# Mutating a minibinder against an MPN domain-containing protein

An arginine stands out in the binding site of this MPN domain-containing protein, rising from a loop to meet both an aromatic ring and an acidic side chain of an 81-residue minibinder.

Target sequence: MTHSTYRPLFIADSAGGYVEATHDQILSIASVVADLQYANGPTFTDPKLVRGYLSLKLRGRPNEVFMGLFLNSQNRLIEARELFQGTINAAAVYPREIARQALQLNAAGIIIAHNHPSGVPTPSQADNRVTKDLKEVLKFIDVVLLDHFVVGRHEIVSFAESGLL

Starting binder: MKTFKEQIKNAHVTEDGELVEAELEDGTILYVDIVDLLDYIYNYFPGLSEEELKGIMFSLGLSEKRADEILEEVQRRAEER

Modelled complex:
């Protein structure tokens, strides 16, 4: 349930000043910490960790954003990339470009994710088609599509857990 | 012209797990209390589960012990509301 009042969060500076943080500032700080933490290490072996990361990046975004999380053979994050922003359809998601980036990064696997600005995480027909096409393209270059997450306002849906992968 | 996010040069949770320290490109250093940060995030995203909040804490580099402590405090604050 959304709370009707947020307590303000204050950011302190090194000179002892305080400022009330905006939503953007708070989420940006958390997002940057997460990105720098992942560049140095932890494995994406726990779905809860992946869902937490995706919540920071995609939950509540006003536009559709399609992300790829590129992983090495030990399932450590090499890099997270925003691959497309705007209304997603099969023609706008280019498997050859995703494959090119996977090869550039020497990725062994990829997790893909996008949000629905509507807040409803039900995979669309276009989502299903993109997932199937991408899985086939990546298979030819020995890159595993590990999952596709759809991020809604209240829930994140996994293709793998839903039997759609 | 840079967004606030783009102005962040570096950011991390301190070794004791108490603060986030963010350095901006202009040399300003910002501090945010970690419990306040996670409590804010928990309330900002409707429907965010406690498991997802722990996932966020792990993505920030917090230990399981520290994440459990933070979750307890966040839950206590929610009960007071």
């Amino acid at each position: 349930m959304t709370h009707s009042t947020y307590r303000p969060l204050f950011i302190a500076d090194s000179a002892g000043g305080y400022v009330e943080a905006t939503h953007d500032q708070i989420l940006s700080i958390a997002s940057v910490v997460a990105d720098l933490q992942y560049a140095n290490g932890p494995t994406f072996t726990d779905p809860k960790l992946v869902r937490g990361y995706l919540s920071l990046k995609l939950r509540g975004r006003p536009n559709e954003v399609f992300m790829g999380l590129f992983l090495n053979s030990q399932n450590r994050l090499i890099e997270a990339r925003e691959l497309f922003q705007g209304t997603i359809n099969a023609a706008a998601v280019y498997p050859r470009e995703i494959a090119r980036q996977a090869l550039q990064l020497n990725a062994a696997g990829i997790i893909i994710a996008h949000n629905h600005p509507s807040g409803v995480p039900t995979p669309s027909q276009a989502d299903n088609r993109v997932t199937k096409d991408l899985k086939e393209v990546l298979k030819f270059i020995d890159v595993v599509l590990l999952d596709h997450f759809v991020v809604g306002r209240h829930e994140i849906v996994s293709f793998a857990e839903s039997g759609l992968l | 012209m840079k967004t606030f996010k783009e102005q962040i040069k570096n950011a991390h949770v301190t070794e004791d797990g108490e603060l986030v320290e963010a350095e901006l490109e202009d040399g300003t250093i910002l501090y945010v209390d970690i419990v306040d940060l996670l409590d804010y995030i928990y309330n900002y995203f409707p429907g965010l589960s406690e498991e997802e909040l722990k996932g966020i804490m792990f993505s920030l580099g917090l230990s399981e012990k520290r994440a459990d402590e933070i979750l307890e405090e966040v839950q206590r604050r929610a009960e007071e509301r």

That arginine, target R59, lay beside a largely nonpolar helical surface, with a strand edge farther along. Nothing was measured: all structures and effects on binding are computational predictions. Each candidate was built on and compared with the template, the best design so far. Residues belong to the binder unless labeled as the target's.

## F45L + L60N

F45L + L60N was strongly disfavored by the calculation. Loop residue F45 had rested on target L27 and R59, and L60, in the second helix, on target A30, V33 and A34. The candidate had no reliable pose, perhaps because it shrank one nonpolar anchor and made the other polar.

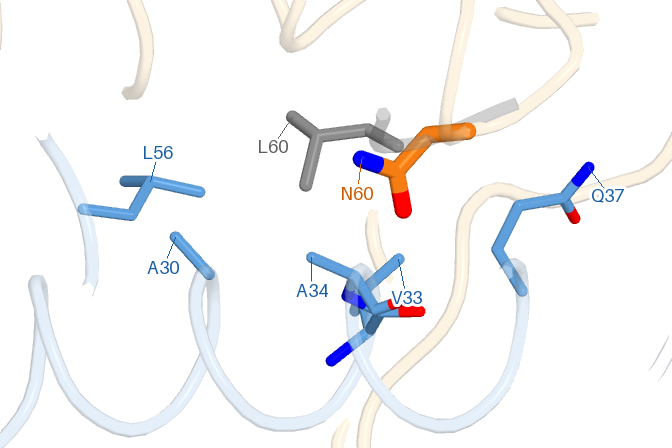
L60N near target A30, V33 and A34, with the candidate overlaid on the earlier pose (old side chain gray, new orange, target blue). In every panel, a dashed line is a polar contact in that particular model; the discussion ignores those that don't recur across predictions.

## G47Y + E51Q + S59L

Predicted affinity decreased with G47Y + E51Q + S59L. In the second helix, L59 reached beyond serine's partner, target Y38, to target F44, L49, G52 and Y53, while Q51 stayed on target K48. Loop residue Y47 gained target H154 as P46 lost it. The added packing left the decline unexplained.

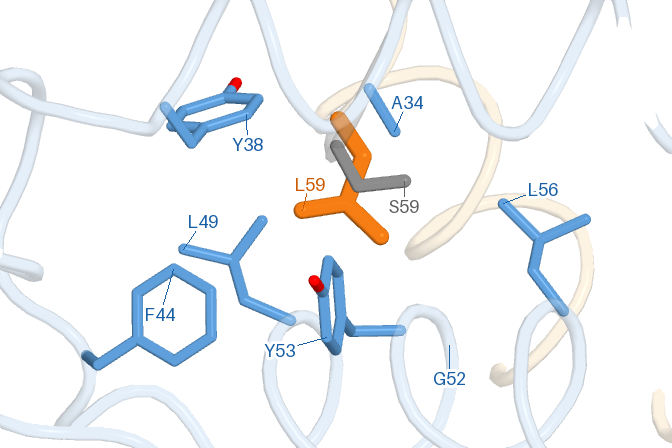
S59L among target Y38, F44, L49 and Y53.

## Y31G + D36E + E52M

Y31G + D36E + E52M came out behind in the prediction. G31 kept the third strand's backbone hydrogen bond to target A12 but lost tyrosine's packing, and E36 in the first helix barely reached target L9. M52 traded a salt bridge with target R59 for packing there and on target H154 to I156, possibly a poor exchange.

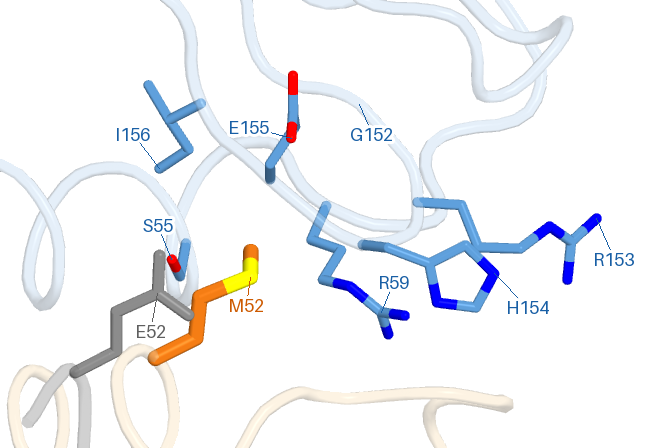
E52M near target R59, H154 and I156.

## F4K + E51R

F4K + E51R was expected to reduce affinity. F4, near the N-terminus, had covered target Q25, S28 and I29, and E51 had touched target K48. Neither replacement held a steady contact, and K5 also came away. Lysine probably substituted poorly for a ring lying on a helix.

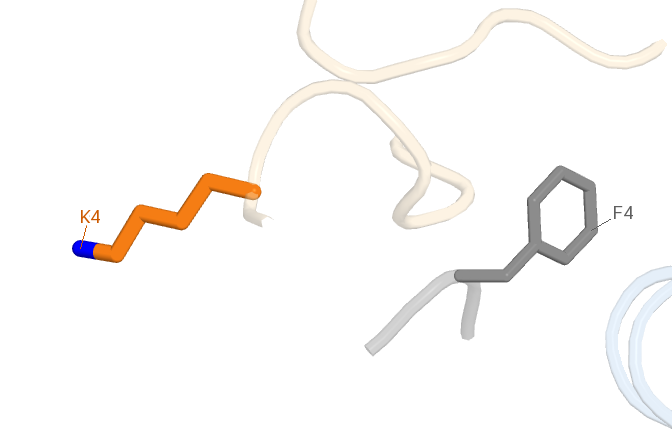
F4K, with the old binder overlaid on the new pose and no target residue close enough to draw.

## Y44L + S59N

The calculation favored Y44L + S59N, which became the template. L44, in the first helix, preserved the packing on target H23 and L27. N59 hydrogen-bonded to target Y38 and the backbone of target L49, and lay against target Y53. Its amide plausibly satisfied polar groups that the leucine tried earlier at 59 could not, although either mutation could have supplied the gain.

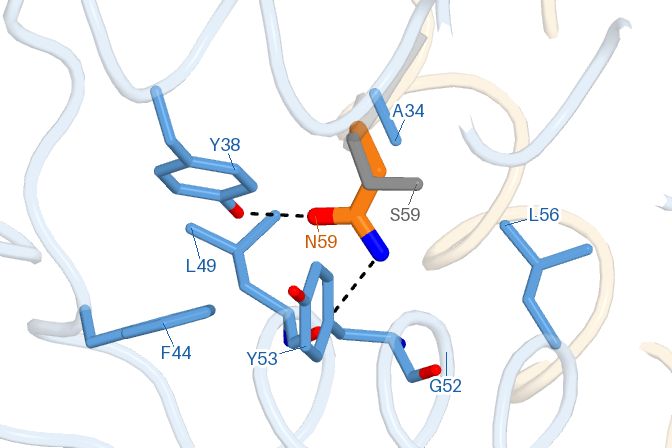
S59N beside target Y38, L49 and Y53.

## L44I + N59D + G61S

L44I + N59D + G61S left predicted affinity about the same, and the template stood. I44 added target Y6, D59 kept the bond to target Y38 while switching its backbone partner to target Y53, and S61 bonded to target Q37. The new contacts brought no net benefit.

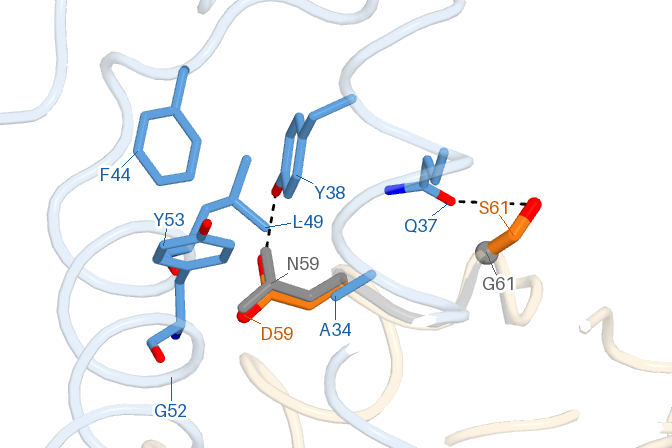
N59D and G61S near target Q37, Y38 and Y53.

## I41M + G47Q + L48Y

I41M + G47Q + L48Y fell far behind in the prediction. I41, in the first helix, had grazed target I26, L27, A30 and L56, while loop residue L48 leaned on target R59 and G47 skirted it. No dependable pose emerged; the longer side chains may have crowded this region.

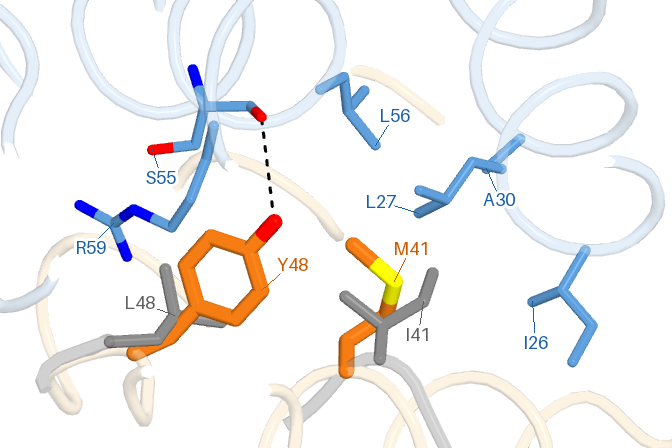
I41M and L48Y near target L27, L56 and R59.

## K5E + I29V + Y31T

Predicted affinity increased with K5E + I29V + Y31T, making it the template. E5 still lay on target S28 and V32 and removed a positive charge near target K57, but it lost a hydrogen bond to target S31 and sat near the like-charged target D35. V29 added a backbone hydrogen bond to target S14, and T31 retained the pairing with target A12. Both are β-branched residues suited to strands, so better strand pairing may have contributed.

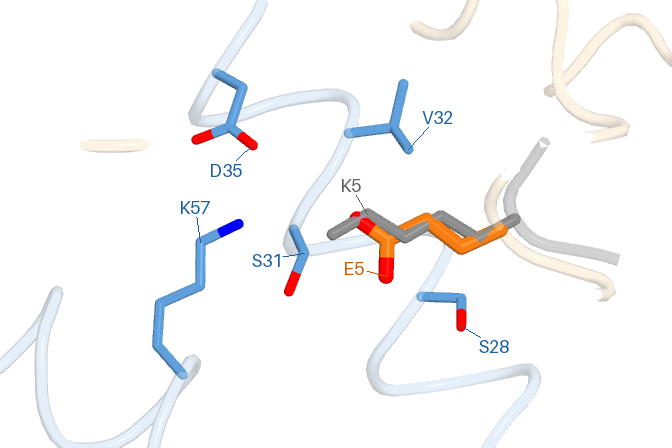
K5E near target S31, D35 and K57.

## A11G + F45Q + N59F

The calculation heavily disfavored A11G + F45Q + N59F. G11, in the first strand, lost alanine's contact with target V32. Q45 bonded to the backbone of target S55 but left target L27 and G60. F59 packed on target F44, L49 and Y53, giving up asparagine's hydrogen bond. Any of these losses could have mattered.

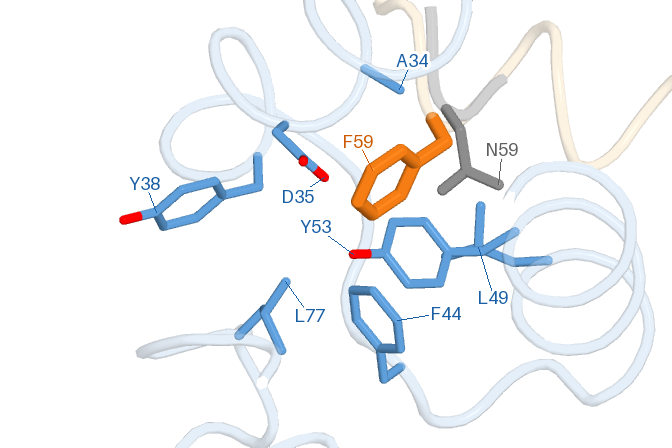
N59F among target F44, L49 and Y53.

## V32W + I56Y

V32W + I56Y was expected to reduce affinity sharply. W32, in the third strand, reached past target L9 to target A21, I26 and I29, while Y56 in the second helix shifted from target G52 to target A30 and L56. V29 lost its bonds to target S14, suggesting that the added bulk disturbed the strand pairing.

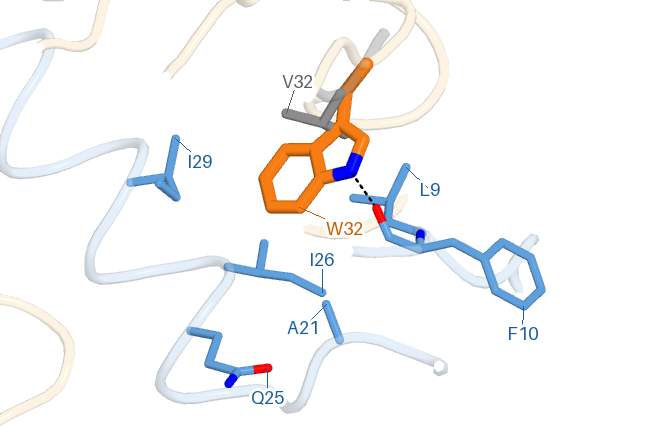
V32W among target L9, A21, I26 and I29.

## E5Q + Y40I + F45E

With E5Q + Y40I + F45E, predicted affinity decreased steeply. Q5 kept its packing and removed the like-charge pairing with target D35. However, I40 in the first helix lost tyrosine's hydrogen bond to target H23 and contact with target Y6, and E45 scarcely touched target R59. An opposite charge apparently could not replace the ring's packing.

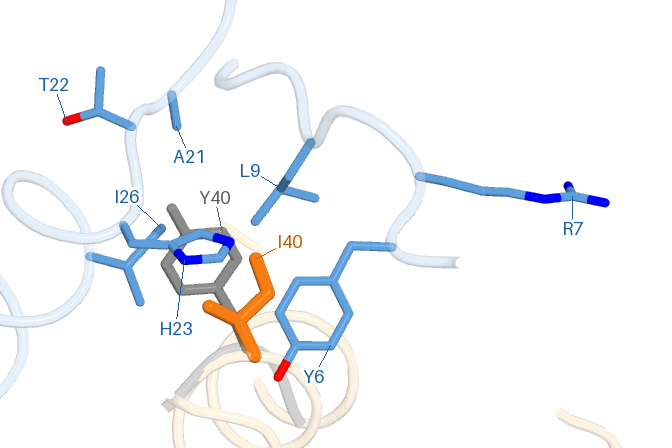
Y40I near target Y6, H23 and I26.

## H12L + T28N + I56A

H12L + T28N + I56A came out far behind in the prediction. On the strands, L12 remained marginal to target V33 and N28 gained hydrogen bonds to target S14. A56 still touched target G52 and added target L56, while L48 left target R59. These contacts did not account for so large a drop.

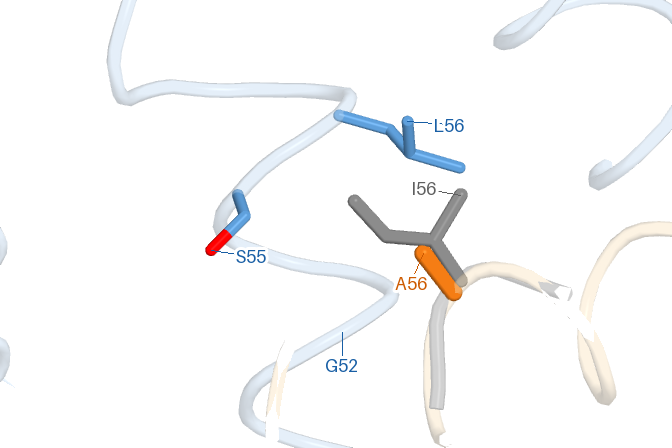
I56A near target G52, S55 and L56.

## N10W + A11F

N10W + A11F was strongly disfavored by the calculation. In the first strand, N10 had only brushed target L36, and A11 had sat against target V32. The model found no trustworthy pose, possibly because the large rings lacked room against the target helix.

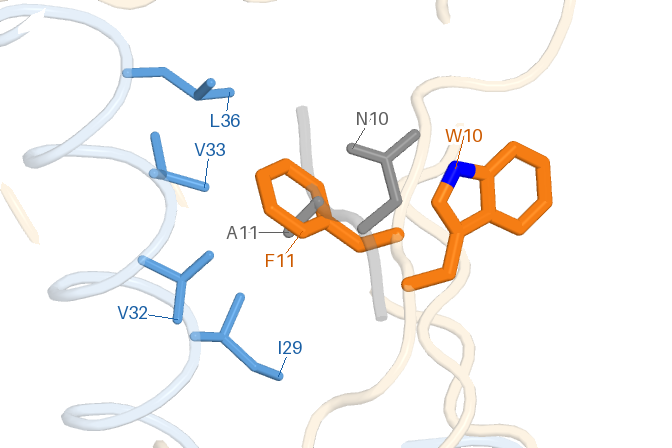
A11F and N10W near target V32, V33 and L36.

## E5R + D36Y

Predicted affinity decreased with E5R + D36Y. R5 formed a salt bridge with target D35 but restored a positive charge near target K57, and Y36 largely lost aspartate's contact with target L9. Either cost may have outweighed the bridge.

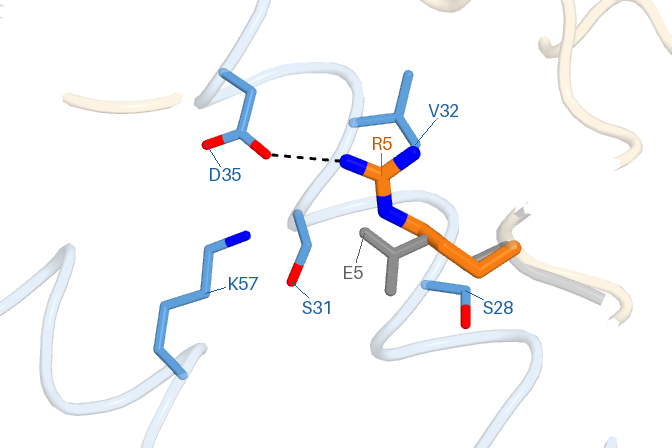
E5R near target D35 and K57.

## Y40R + P46A + L60I

The prediction put Y40R + P46A + L60I far behind. R40 bonded to the backbone of target A21 but abandoned target L9 and H23. Loop residue A46 exchanged proline's packing on target R153 and H154 for a backbone bond to the latter, while I60 kept leucine's partners and added target A34. Losing the tyrosine again seemed a likely cost.

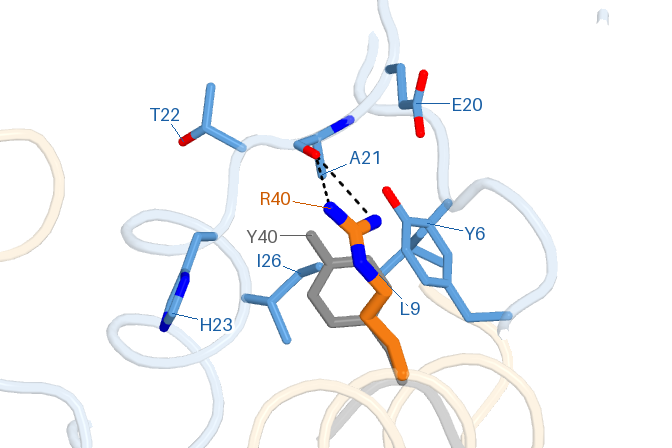
Y40R near target L9, A21 and H23.

## G27N + L37M + F58L

G27N + L37M + F58L was expected to enhance affinity and became the template. N27, like the glycine, barely met target S14. M37 in the first helix moved from target I26 to target I29, and L58 in the second kept target L49 while releasing target K48. V32 regained target I11. Flexible methionine may have fitted the nonpolar surface better, but its effect was not isolated.

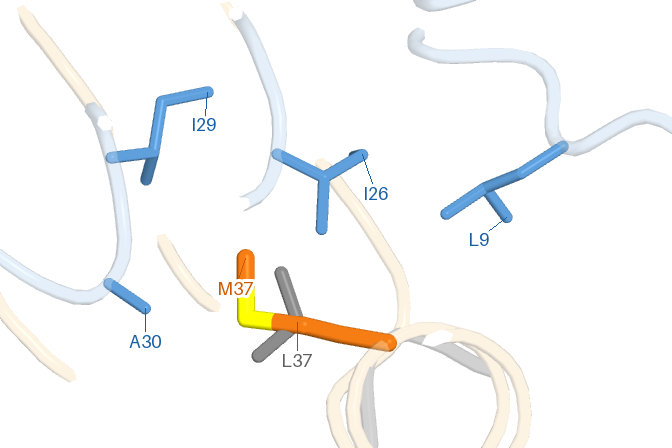
L37M near target I26 and I29.

## The final design

The best design carried K5E + G27N + I29V + Y31T + L37M + Y44L + F58L + S59N. It came out far ahead of the start in the prediction, with a confidently modelled interface.

Final binder: MKTFEEQIKNAHVTEDGELVEAELEDNTVLTVDIVDMLDYIYNLFPGLSEEELKGIMLNLGLSEKRADEILEEVQRRAEER

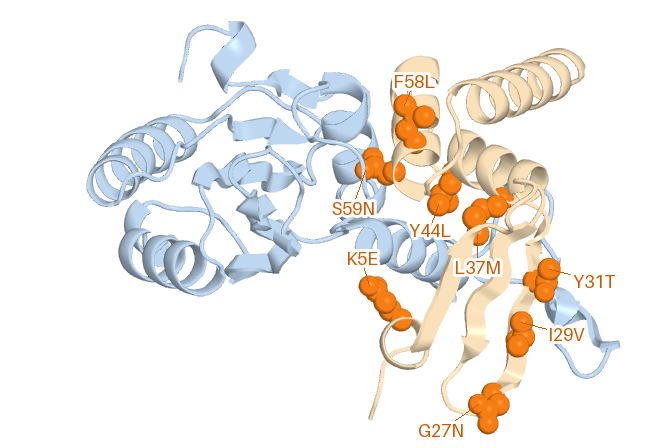
The final complex, with the target pale blue, the binder pale orange and mutated side chains as orange spheres.

## What the predictions favor

Mutations always came in groups, so individual preferences remain inferences. The predictions favor nonpolar cover along the target helix running from H23 to Q37: F4, I8, a small A11, M37, I41, an aliphatic residue at 44, and L60. Y40 supplies both packing and a hydrogen bond to target H23, while F45 spans target L27 and R59. Every candidate that replaced either ring fell far behind in the prediction.

The polar features call for β-branched residues at 29 and 31 pairing with the backbone of target S14 and A12, an acidic E52 facing target R59, and a short hydrogen-bonding asparagine or aspartate at 59 near target Y53. Glutamate at 5 appears acceptable despite the nearby target D35.

The calculations argue against bulky rings at 10, 11, 32 and 56, large nonpolar residues at 59, and polar replacements at 4, 45 and 60. Extra contacts alone often failed to improve predicted affinity, whereas the favored candidates kept the aromatic anchors at 4, 40 and 45 and adjusted the residues around them.